# Tuning a helical minibinder against a dehydrogenase

The starting design is an 81-residue minibinder that lays its second and fourth helices across a helical face of the target, a dehydrogenase.

Target sequence: MAFFSRLRAQRAATRELGEGVWRRAHDRFERSLDRVFQVVEGISDDQVYNQLVKEANEMADLLPTVRQLCCTAHQLTPSNDEHIPQSTAGVHRSLTKSANDLATTAQVIAMMRMQAEAGENIDIESVRHRAQLVKEDVGRAAQLLTENE

Starting design: SNLSPDEEREYQRKVPIVKPKIVDLVMELFKEKGKETTREDAEKIADFVIKFANIDHLYDMPEDELKELLSNILDELEKSQ

In silico complex, binder last:
């Protein structure tokens, strides 16, 4: 069951996203998001865990938007290689930045986990700030894509 | 441990390519920020980054994007100290 569902999902992703920069941008965001959840799962303090899961879920809620932006960008400027189309280069940069900010968020959570294990005080606001940057980056990509439509 | 044989093979191939790039960029960032570091400490930072990132993400990332990621991480490390 899972194997055939995964195969169908891979084929659908190829049609919607292609095999180029838009697929890679989508997959980067998704992998960074997976890493956020992986790091959160290692947190032993229940209150910290619950707060960070909330932030992780808010970032996960962006994934359908990121997918749609990549699909729309692929429709406007198809890509099946590493060349970034000129007219949608700003959209690609904003999507890539969102995945980078999400990867930074995972690293900040990892640092907080190590600090908590060492008995140090932790400041969840750094995570909230980085999560807000992810949301802003996705919003900028959406704005730029609308301007290209 | 949690990686498939193919994923483990790619990890082992990519880490030696990525780690020296991260070390060099961390050294450069410390210099730009006017801060002292050793190559040994930059290697510890690189090991941390690689441990908690997706290796494929780091490997595929253009150098300017990787440098921005590392700059953000170093800023967060400074705040926590």
């Amino acid at each position: 069951m899972a194997f055939f569902s995964r195969l169908r999902a891979q084929r659908a992703a190829t049609r919607e996203l292609g095999e180029g920069v838009w697929r890679r941008a989508h997959d980067r965001f998704e992998r960074s998001l997976d890493r956020v959840f992986q790091v959160v799962e290692g947190i032993s303090d229940d209150q910290v865990y619950n707060q960070l899961v909330k932030e992780a879920n808010e970032m996960a809620d962006l994934l359908p938007t990121v997918r749609q932006l990549c699909c729309t960008a692929h429709q406007l400027t198809p890509s099946n290689d590493e060349h970034i189309p000129q007219s949608t280069a700003g959209v690609h940069r904003s999507l890539t930045k969102s995945a980078n900010d999400l990867a930074t968020t995972a690293q900040v959570i990892a640092m907080m986990r190590m600090q908590a294990e060492a008995g140090e005080n932790i400041d969840i606001e750094s995570v909230r700030h980085r999560a807000q940057l992810v949301k802003e980056d996705v919003g900028r990509a959406a704005q730029l894509l609308t301007e290209n439509e | 441990s949690n990686l498939s044989p193919d994923e483990e093979r790619e990890y082992q191939r990519k880490v030696p390519i990525v780690k020296p790039k991260i070390v060099d960029l961390v050294m450069e960032l410390f210099k730009e920020k006017g801060k002292e570091t050793t190559r040994e400490d930059a290697e510890k930072i690189a090991d941390f980054v690689i441990k908690f990132a997706n290796i494929d993400h780091l490997y595929d990332m253009p150098e300017d994007e990787l440098k921005e990621l590392l700059s953000n991480i170093l800023d967060e490390l400074e705040k926590s100290q």

Binder Phe48 and Phe52 cover a hydrophobic patch formed by target Ala110, Met111 and Met114, while binder Leu69 and Ile73 lie along target Asn100 to Gln107. On the flanks, binder Glu65 and Glu76 form salt bridges with target Arg28 and Arg130, respectively.

All structures and outcomes here come from computation, not from an assay. Mutations are always in the binder, and each design is compared with its parent, the best design up to that point.

## 1. Glu68Tyr and Leu77Arg

Glu68 only grazes target Lys97, and Leu77 rests on target Met111. The predicted affinity of the double mutant far exceeds the parent's, so both mutations carry forward.

Tyr68 lies against target Lys97 and Asn100, while Arg77 keeps the methionine contact. The broad aromatic ring plausibly buries more surface, but this design cannot separate the two contributions.

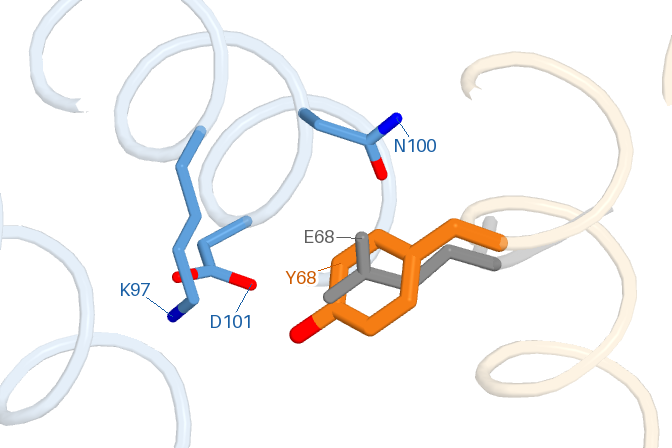
Glu68Tyr with target Lys97, Asn100 and Asp101, showing the old side chain in gray, the new one in orange and target residues in blue. Dashes in these pictures mark polar contacts in a single prediction; the text goes by what most predictions agree on, which may be fewer bonds.

## 2. Val49Gln

Val49 hydrogen-bonds through its backbone to target Gln107. With glutamine here, binding is predicted to weaken sharply, and the parent stays.

Gln49 also bonds to that glutamine, but backbone hydrogen bonds from binder Phe52 to target Gln107 and from binder Ala53 to target Arg35 disappear. The longer, polar side chain may shift the end of helix 2.

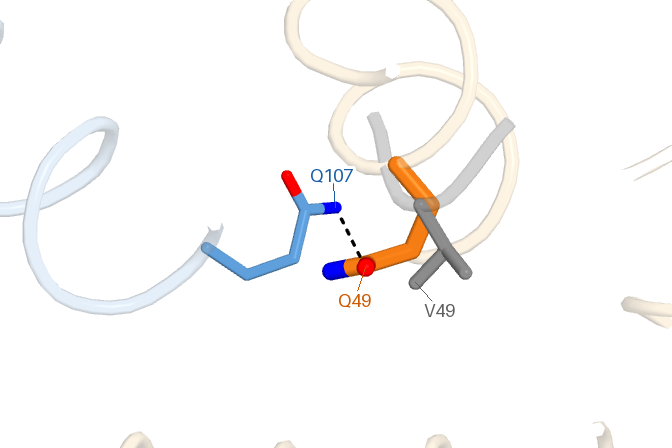
Val49Gln beside target Gln107.

## 3. Phe48Val

In the parent, Phe48 covers target Ala110 and Met111. The computed result is a large loss of binding.

Val48 makes only glancing contact with target Gln107 and Met114. Valine is still hydrophobic, but it seems too short to cover the patch from helix 2.

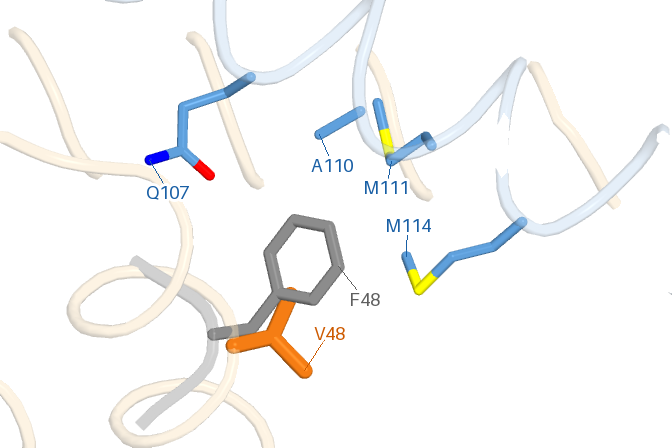
Phe48Val with target Gln107, Ala110, Met111 and Met114.

## 4. Ile73Trp

Ile73, on helix 4, sits against target Gln107. The tryptophan variant is expected to bind far less strongly.

The prediction cannot place this binder reliably, so there are no new contacts to read. An indole ring is probably too bulky for this central position.

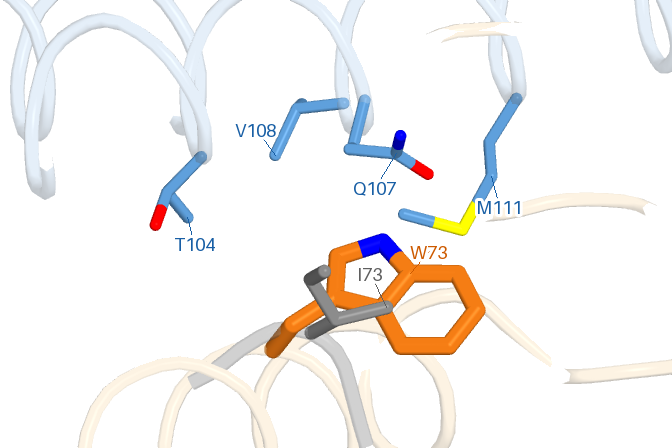
Ile73Trp laid onto the parent's pose, with target Thr104, Gln107, Val108 and Met111.

## 5. Phe52Trp and Tyr68Arg

Phe52 contacts target Val39, Ala110 and Arg113, and its backbone bonds to target Gln107. Tyr68 lies on target Lys97 and Asn100. The pair's modelled affinity falls far below the parent's.

No dependable binding arrangement emerges. Tryptophan may crowd the phenylalanine's site, and arginine may be repelled by the target lysine; either could be responsible.

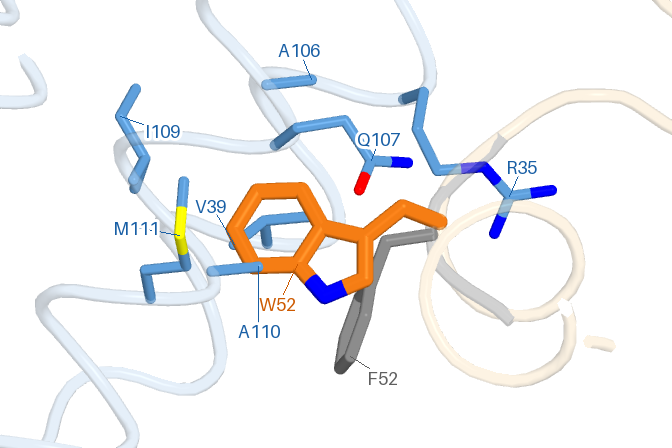
Phe52Trp laid onto the parent's pose, with target Arg35, Val39, Gln107 and Ala110 among its neighbours.

## 6. Arg77Met

Arg77 leans on target Met111. If methionine replaces it, binding is predicted to weaken.

Met77 touches the same residue, so the contacts do not explain the loss. Arginine may suit a partly exposed position, with its carbon chain against the target and its charge in water.

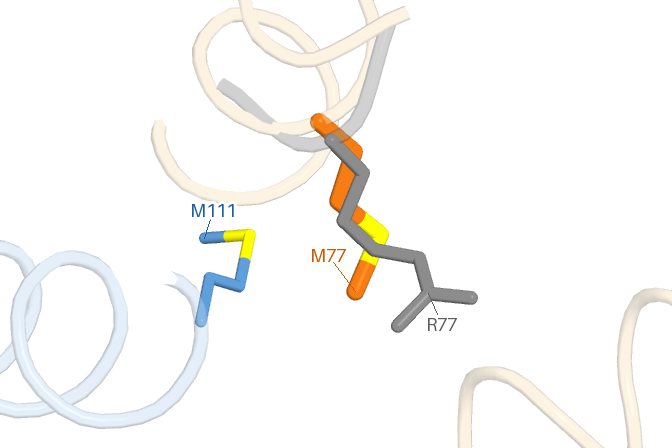
Arg77Met beside target Met111.

## 7. Phe52Pro

Phe52 offers its ring to target Val39, Ala110 and Arg113, and its backbone to target Gln107. The prediction for proline is a large loss of binding.

The binder's placement becomes uncertain. Proline removes the aromatic surface and lacks the amide hydrogen a helix uses, so it probably harms both the packing and helix 2 itself.

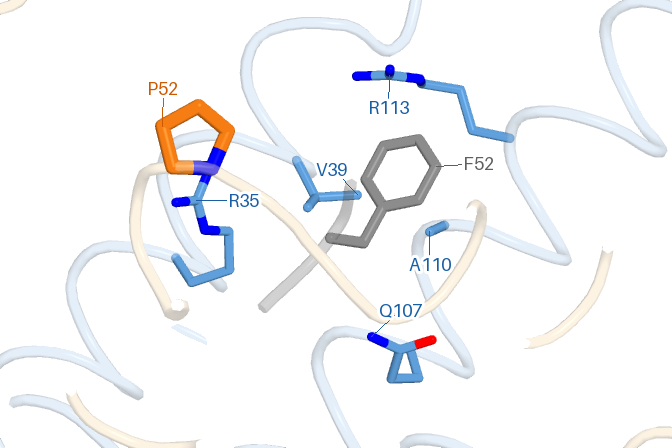
Phe52Pro laid onto the parent's pose, with target Arg35, Val39, Gln107, Ala110 and Arg113.

## 8. Lys51Arg and Lys79Glu

Lys51 brushes target Arg35, and Lys79 sits near the like charge of target Arg130. This variant is expected to bind less strongly.

Arg51 makes a backbone hydrogen bond to target Arg35 but brings its charge close to target Arg113, while Glu79 finds no steady partner. Another backbone bond to target Arg35 moves from binder Ala53 to Phe52, and binder Glu76 gains a bond to target Ser126. The new repulsion may outweigh the one removed, though neither mutation is tested alone.

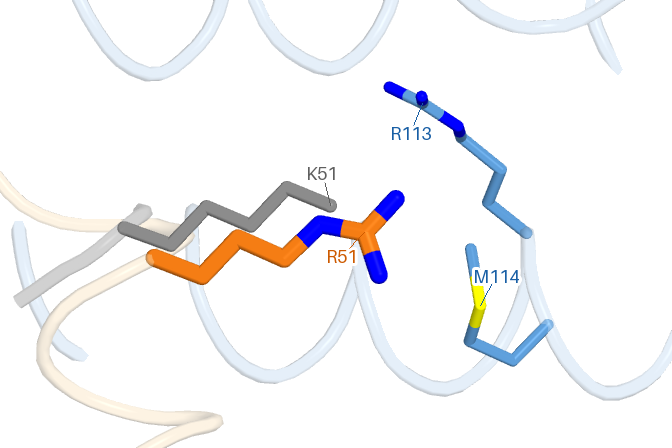
Lys51Arg with target Arg113 and Met114.

## 9. Asp60Ile

Asp60, on helix 3, only just reaches target Arg28. The predicted affinity with isoleucine roughly equals that of the parent, which is retained.

Ile60 has no lasting target contact, though binder Glu76 picks up a hydrogen bond to target Ser126. The aspartate appears to contribute little at this edge.

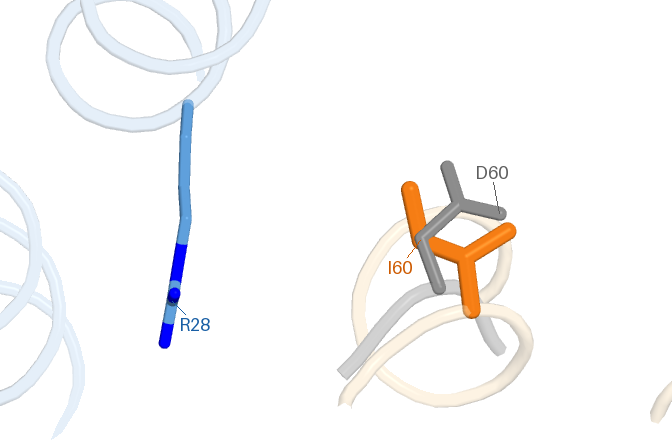
Asp60Ile near target Arg28.

## 10. Asp60Arg and Asn72Met

Asp60 skims target Arg28, while Asn72 lies against target Thr104 and Arg130. With both mutations, binding is predicted to weaken greatly.

The modelled complex is too uncertain to interpret. Arginine adds positive charge near a basic patch, and methionine removes a polar group from the interface, but the blame cannot be divided.

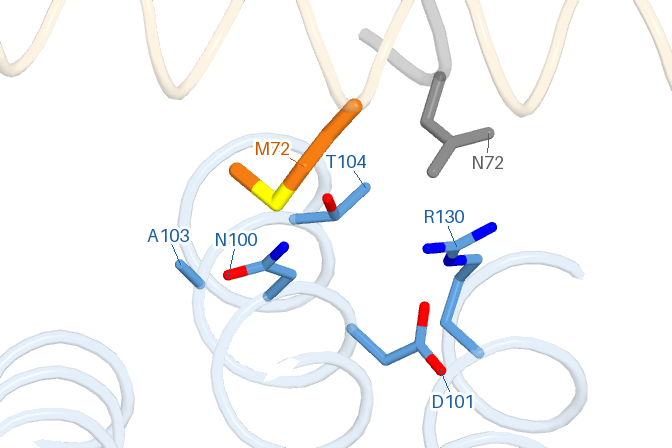
Asn72Met with target Asn100, Asp101, Ala103, Thr104 and Arg130.

## 11. Ala53Asn

Ala53, in the loop after helix 2, hydrogen-bonds through its backbone to target Arg35. The computed call is a loss of binding.

Asn53 keeps that bond, leaving no clear explanation in the contacts. The loop may simply accommodate a small side chain more easily.

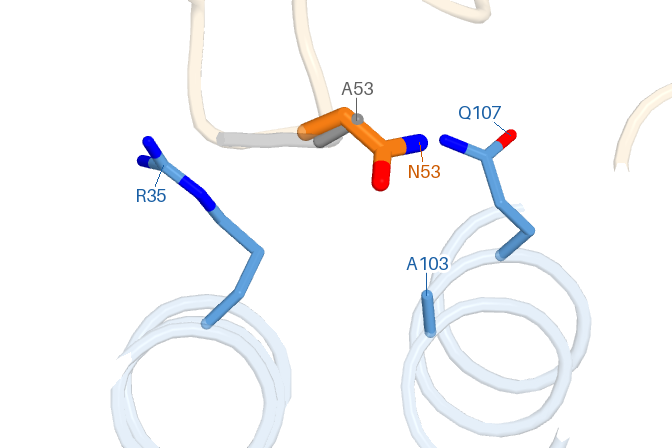
Ala53Asn with target Arg35, Ala103 and Gln107.

## 12. Ser80Met

Ser80, at the end of helix 4, has a backbone hydrogen bond to target Gln115. The methionine variant is expected to bind more strongly and becomes the parent.

Met80 keeps the bond and settles against target Val108, Met111, Met112 and Gln115. Its flexible, nonpolar chain likely covers hydrophobic surface that serine cannot reach.

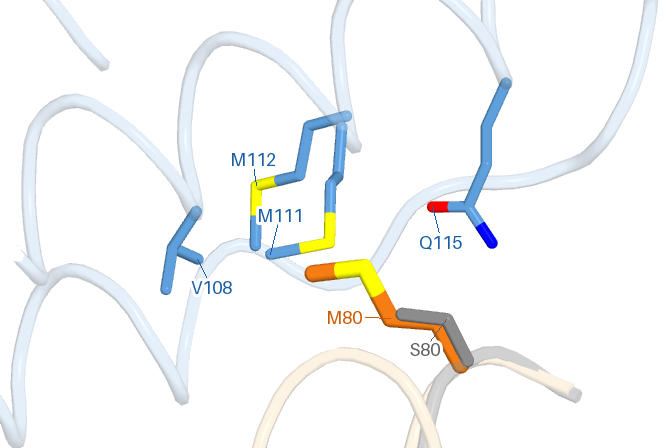
Ser80Met with target Val108, Met111, Met112 and Gln115.

## 13. Glu76Ala

Glu76 touches target Val108, hydrogen-bonds to target Ser126 and forms a salt bridge with target Arg130. Predicted affinity with alanine trails the parent's by a wide margin.

Ala76 scarcely reaches target Val108 and Arg130, and binder Leu69 loses contact with target Ala103. Glutamate's length and charge together seem to anchor helix 4.

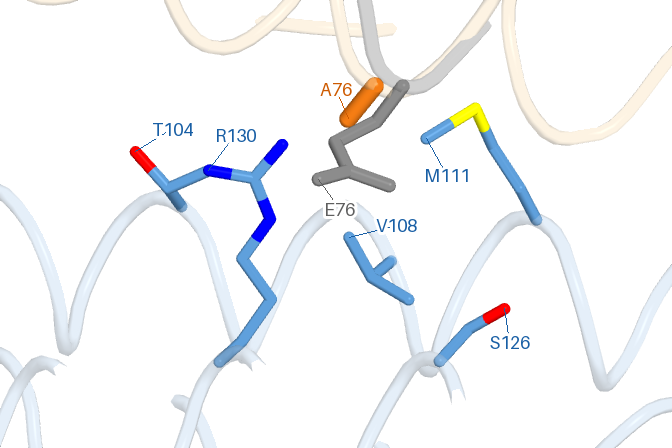
Glu76Ala with target Thr104, Val108, Met111, Ser126 and Arg130.

## 14. Ile73Met and Arg77Ile

Ile73 meets target Gln107, and Arg77 meets target Met111. If both are replaced, binding is predicted to become much weaker.

The binder has no trustworthy position on the target. Position 73 may need isoleucine's compact branching, and design 6 already favors arginine over a nonpolar residue at 77, so both mutations could contribute.

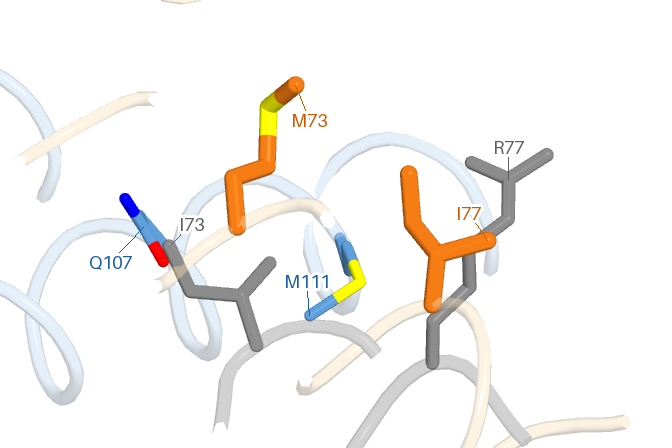
Ile73Met and Arg77Ile with target Gln107 and Met111.

## 15. Phe48Gly and Ala53Leu

Phe48 covers target Ala110, Met111 and Met114, and the Ala53 backbone bonds to target Arg35. The modelled outcome is a large loss of binding.

Gly48 hardly contacts target Gln107, while Leu53 reaches target Ala103. Binder Val49 and Phe52 lose their backbone bonds to target Gln107, and Phe52 leaves target Val39. Removing the ring is a likely cause, given design 3, but a larger residue at 53 may add to it.

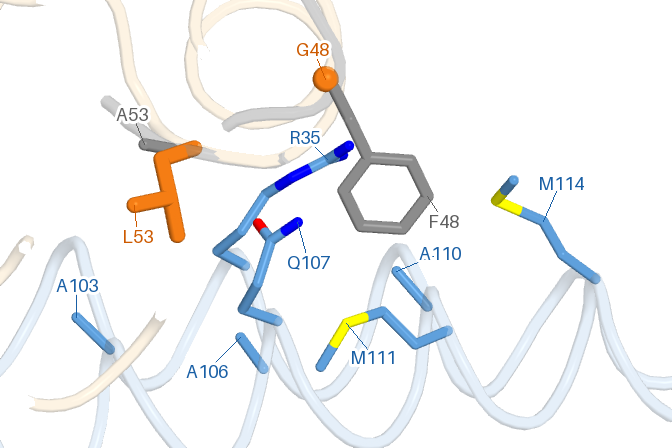
Phe48Gly and Ala53Leu with target residues including Arg35, Ala103, Gln107, Ala110, Met111 and Met114.

## 16. His57Asp

His57, on helix 3, rests against target Arg28 and Arg31. The predicted affinity with aspartate far surpasses the parent's, and the mutation carries forward.

Asp57 forms a salt bridge with target Arg31, and binder Tyr68 gains a hydrogen bond and close contact with target Lys97. A carboxylate likely complements this arginine cluster better than a mostly neutral histidine.

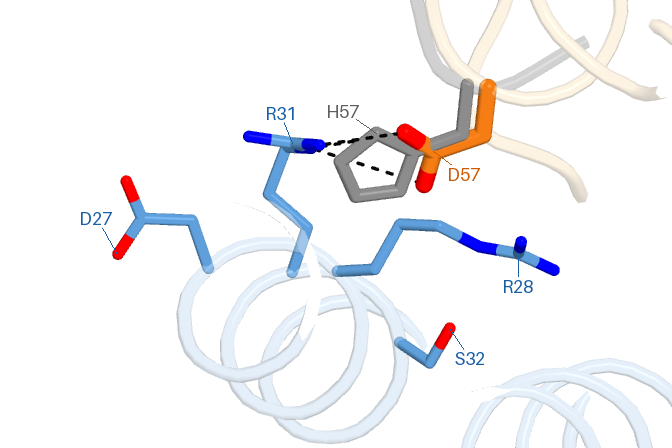
His57Asp with target Asp27, Arg28, Arg31 and Ser32.

## 17. Met61Gln and Ile73Glu

Met61, in a loop, lightly touches target Arg28 and Asn100, while Ile73 presses on target Gln107. This variant is expected to bind far less strongly.

The prediction does not settle on a complex. Burying a charge at position 73 is the likelier problem, although an effect of Met61Gln cannot be excluded.

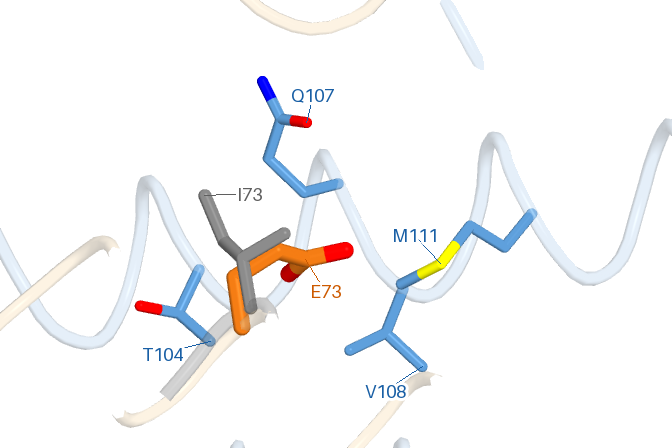
Ile73Glu laid onto the parent's pose, with target Thr104, Gln107, Val108 and Met111.

## 18. Asn54Asp

Asn54, in the loop before helix 3, lies against target Arg31. With aspartate here, predicted binding stays about the same, so the parent is kept.

Asp54 adds salt bridges to target Arg31 and Arg35, but binder Ala53 loses its backbone bond to the latter. That loss, plus the cost of stripping water from charged groups, may cancel the benefit.

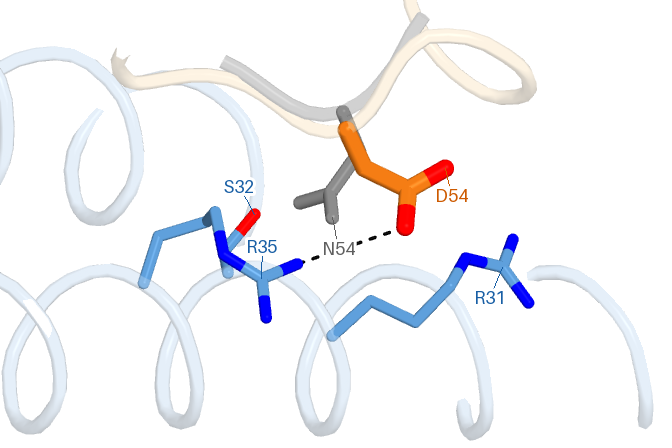
Asn54Asp with target Arg31, Ser32 and Arg35.

## 19. Asp57Gln

Asp57 pairs with the charge of target Arg31. The computed call for glutamine is a loss of binding.

Gln57 instead hydrogen-bonds to target Ser32 and the backbone of target Arg28. These neutral bonds apparently cannot replace the salt bridge, which fits aspartate also outranking histidine here.

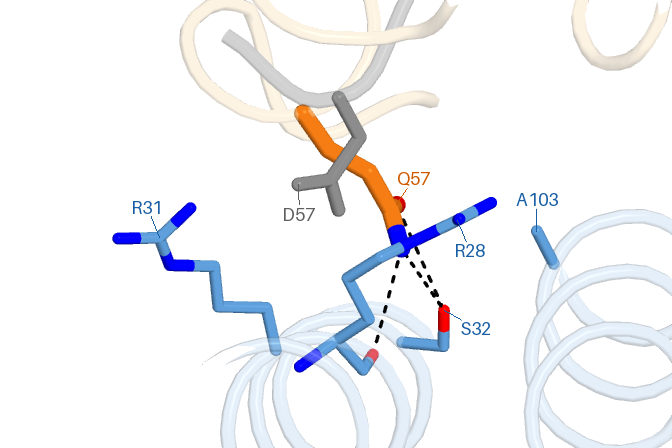
Asp57Gln with target Arg28, Arg31, Ser32 and Ala103.

## What this target wants from a binder

The best design overall is design 16, which carries His57Asp, Glu68Tyr, Leu77Arg and Ser80Met. Its predicted binding is far better than the starting design's, and its interface is modelled with confidence.

Final design: SNLSPDEEREYQRKVPIVKPKIVDLVMELFKEKGKETTREDAEKIADFVIKFANIDDLYDMPEDELKYLLSNILDEREKMQ

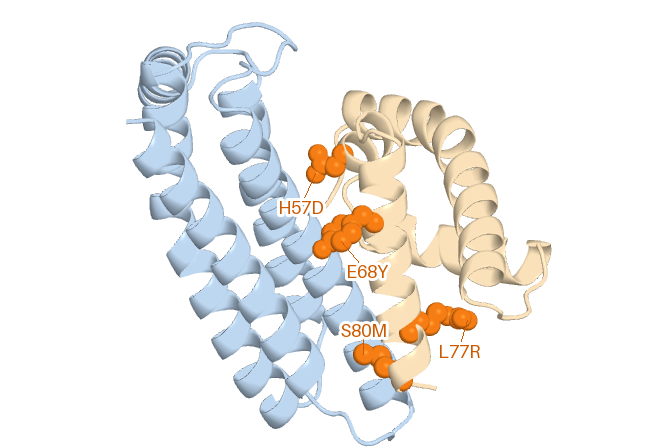
The final complex, with the target in pale blue, the binder in pale orange and side chains that differ from the start as orange spheres.

The predictions favor a closely fitted hydrophobic centre. That means phenylalanines at binder positions 48 and 52 over the patch around target Ala110, and isoleucine at 73 against target Gln107. Valine at 49 and alanine at 53 go with intact backbone bonds to target Gln107 and Arg35, and methionine at 80 extends the nonpolar contact to target Met112.

Around that centre, they favor specifically placed acids: aspartate at 57 for target Arg31 and glutamate at 76 for target Arg130. Tyrosine at 68, which in the final design hydrogen-bonds to target Lys97 and Asp101, is favored together with arginine at 77. Binder Glu65 and Leu69 also line the interface, but are never varied.

The predictions argue against shrinking the side chains at 48 or 76, putting proline at 52, enlarging 49 or 53, or removing the charge at 57. Every design that replaces Ile73 fares much worse. Extra acid is no general remedy, even on this arginine-rich face: at 54 it adds salt bridges without improving predicted binding.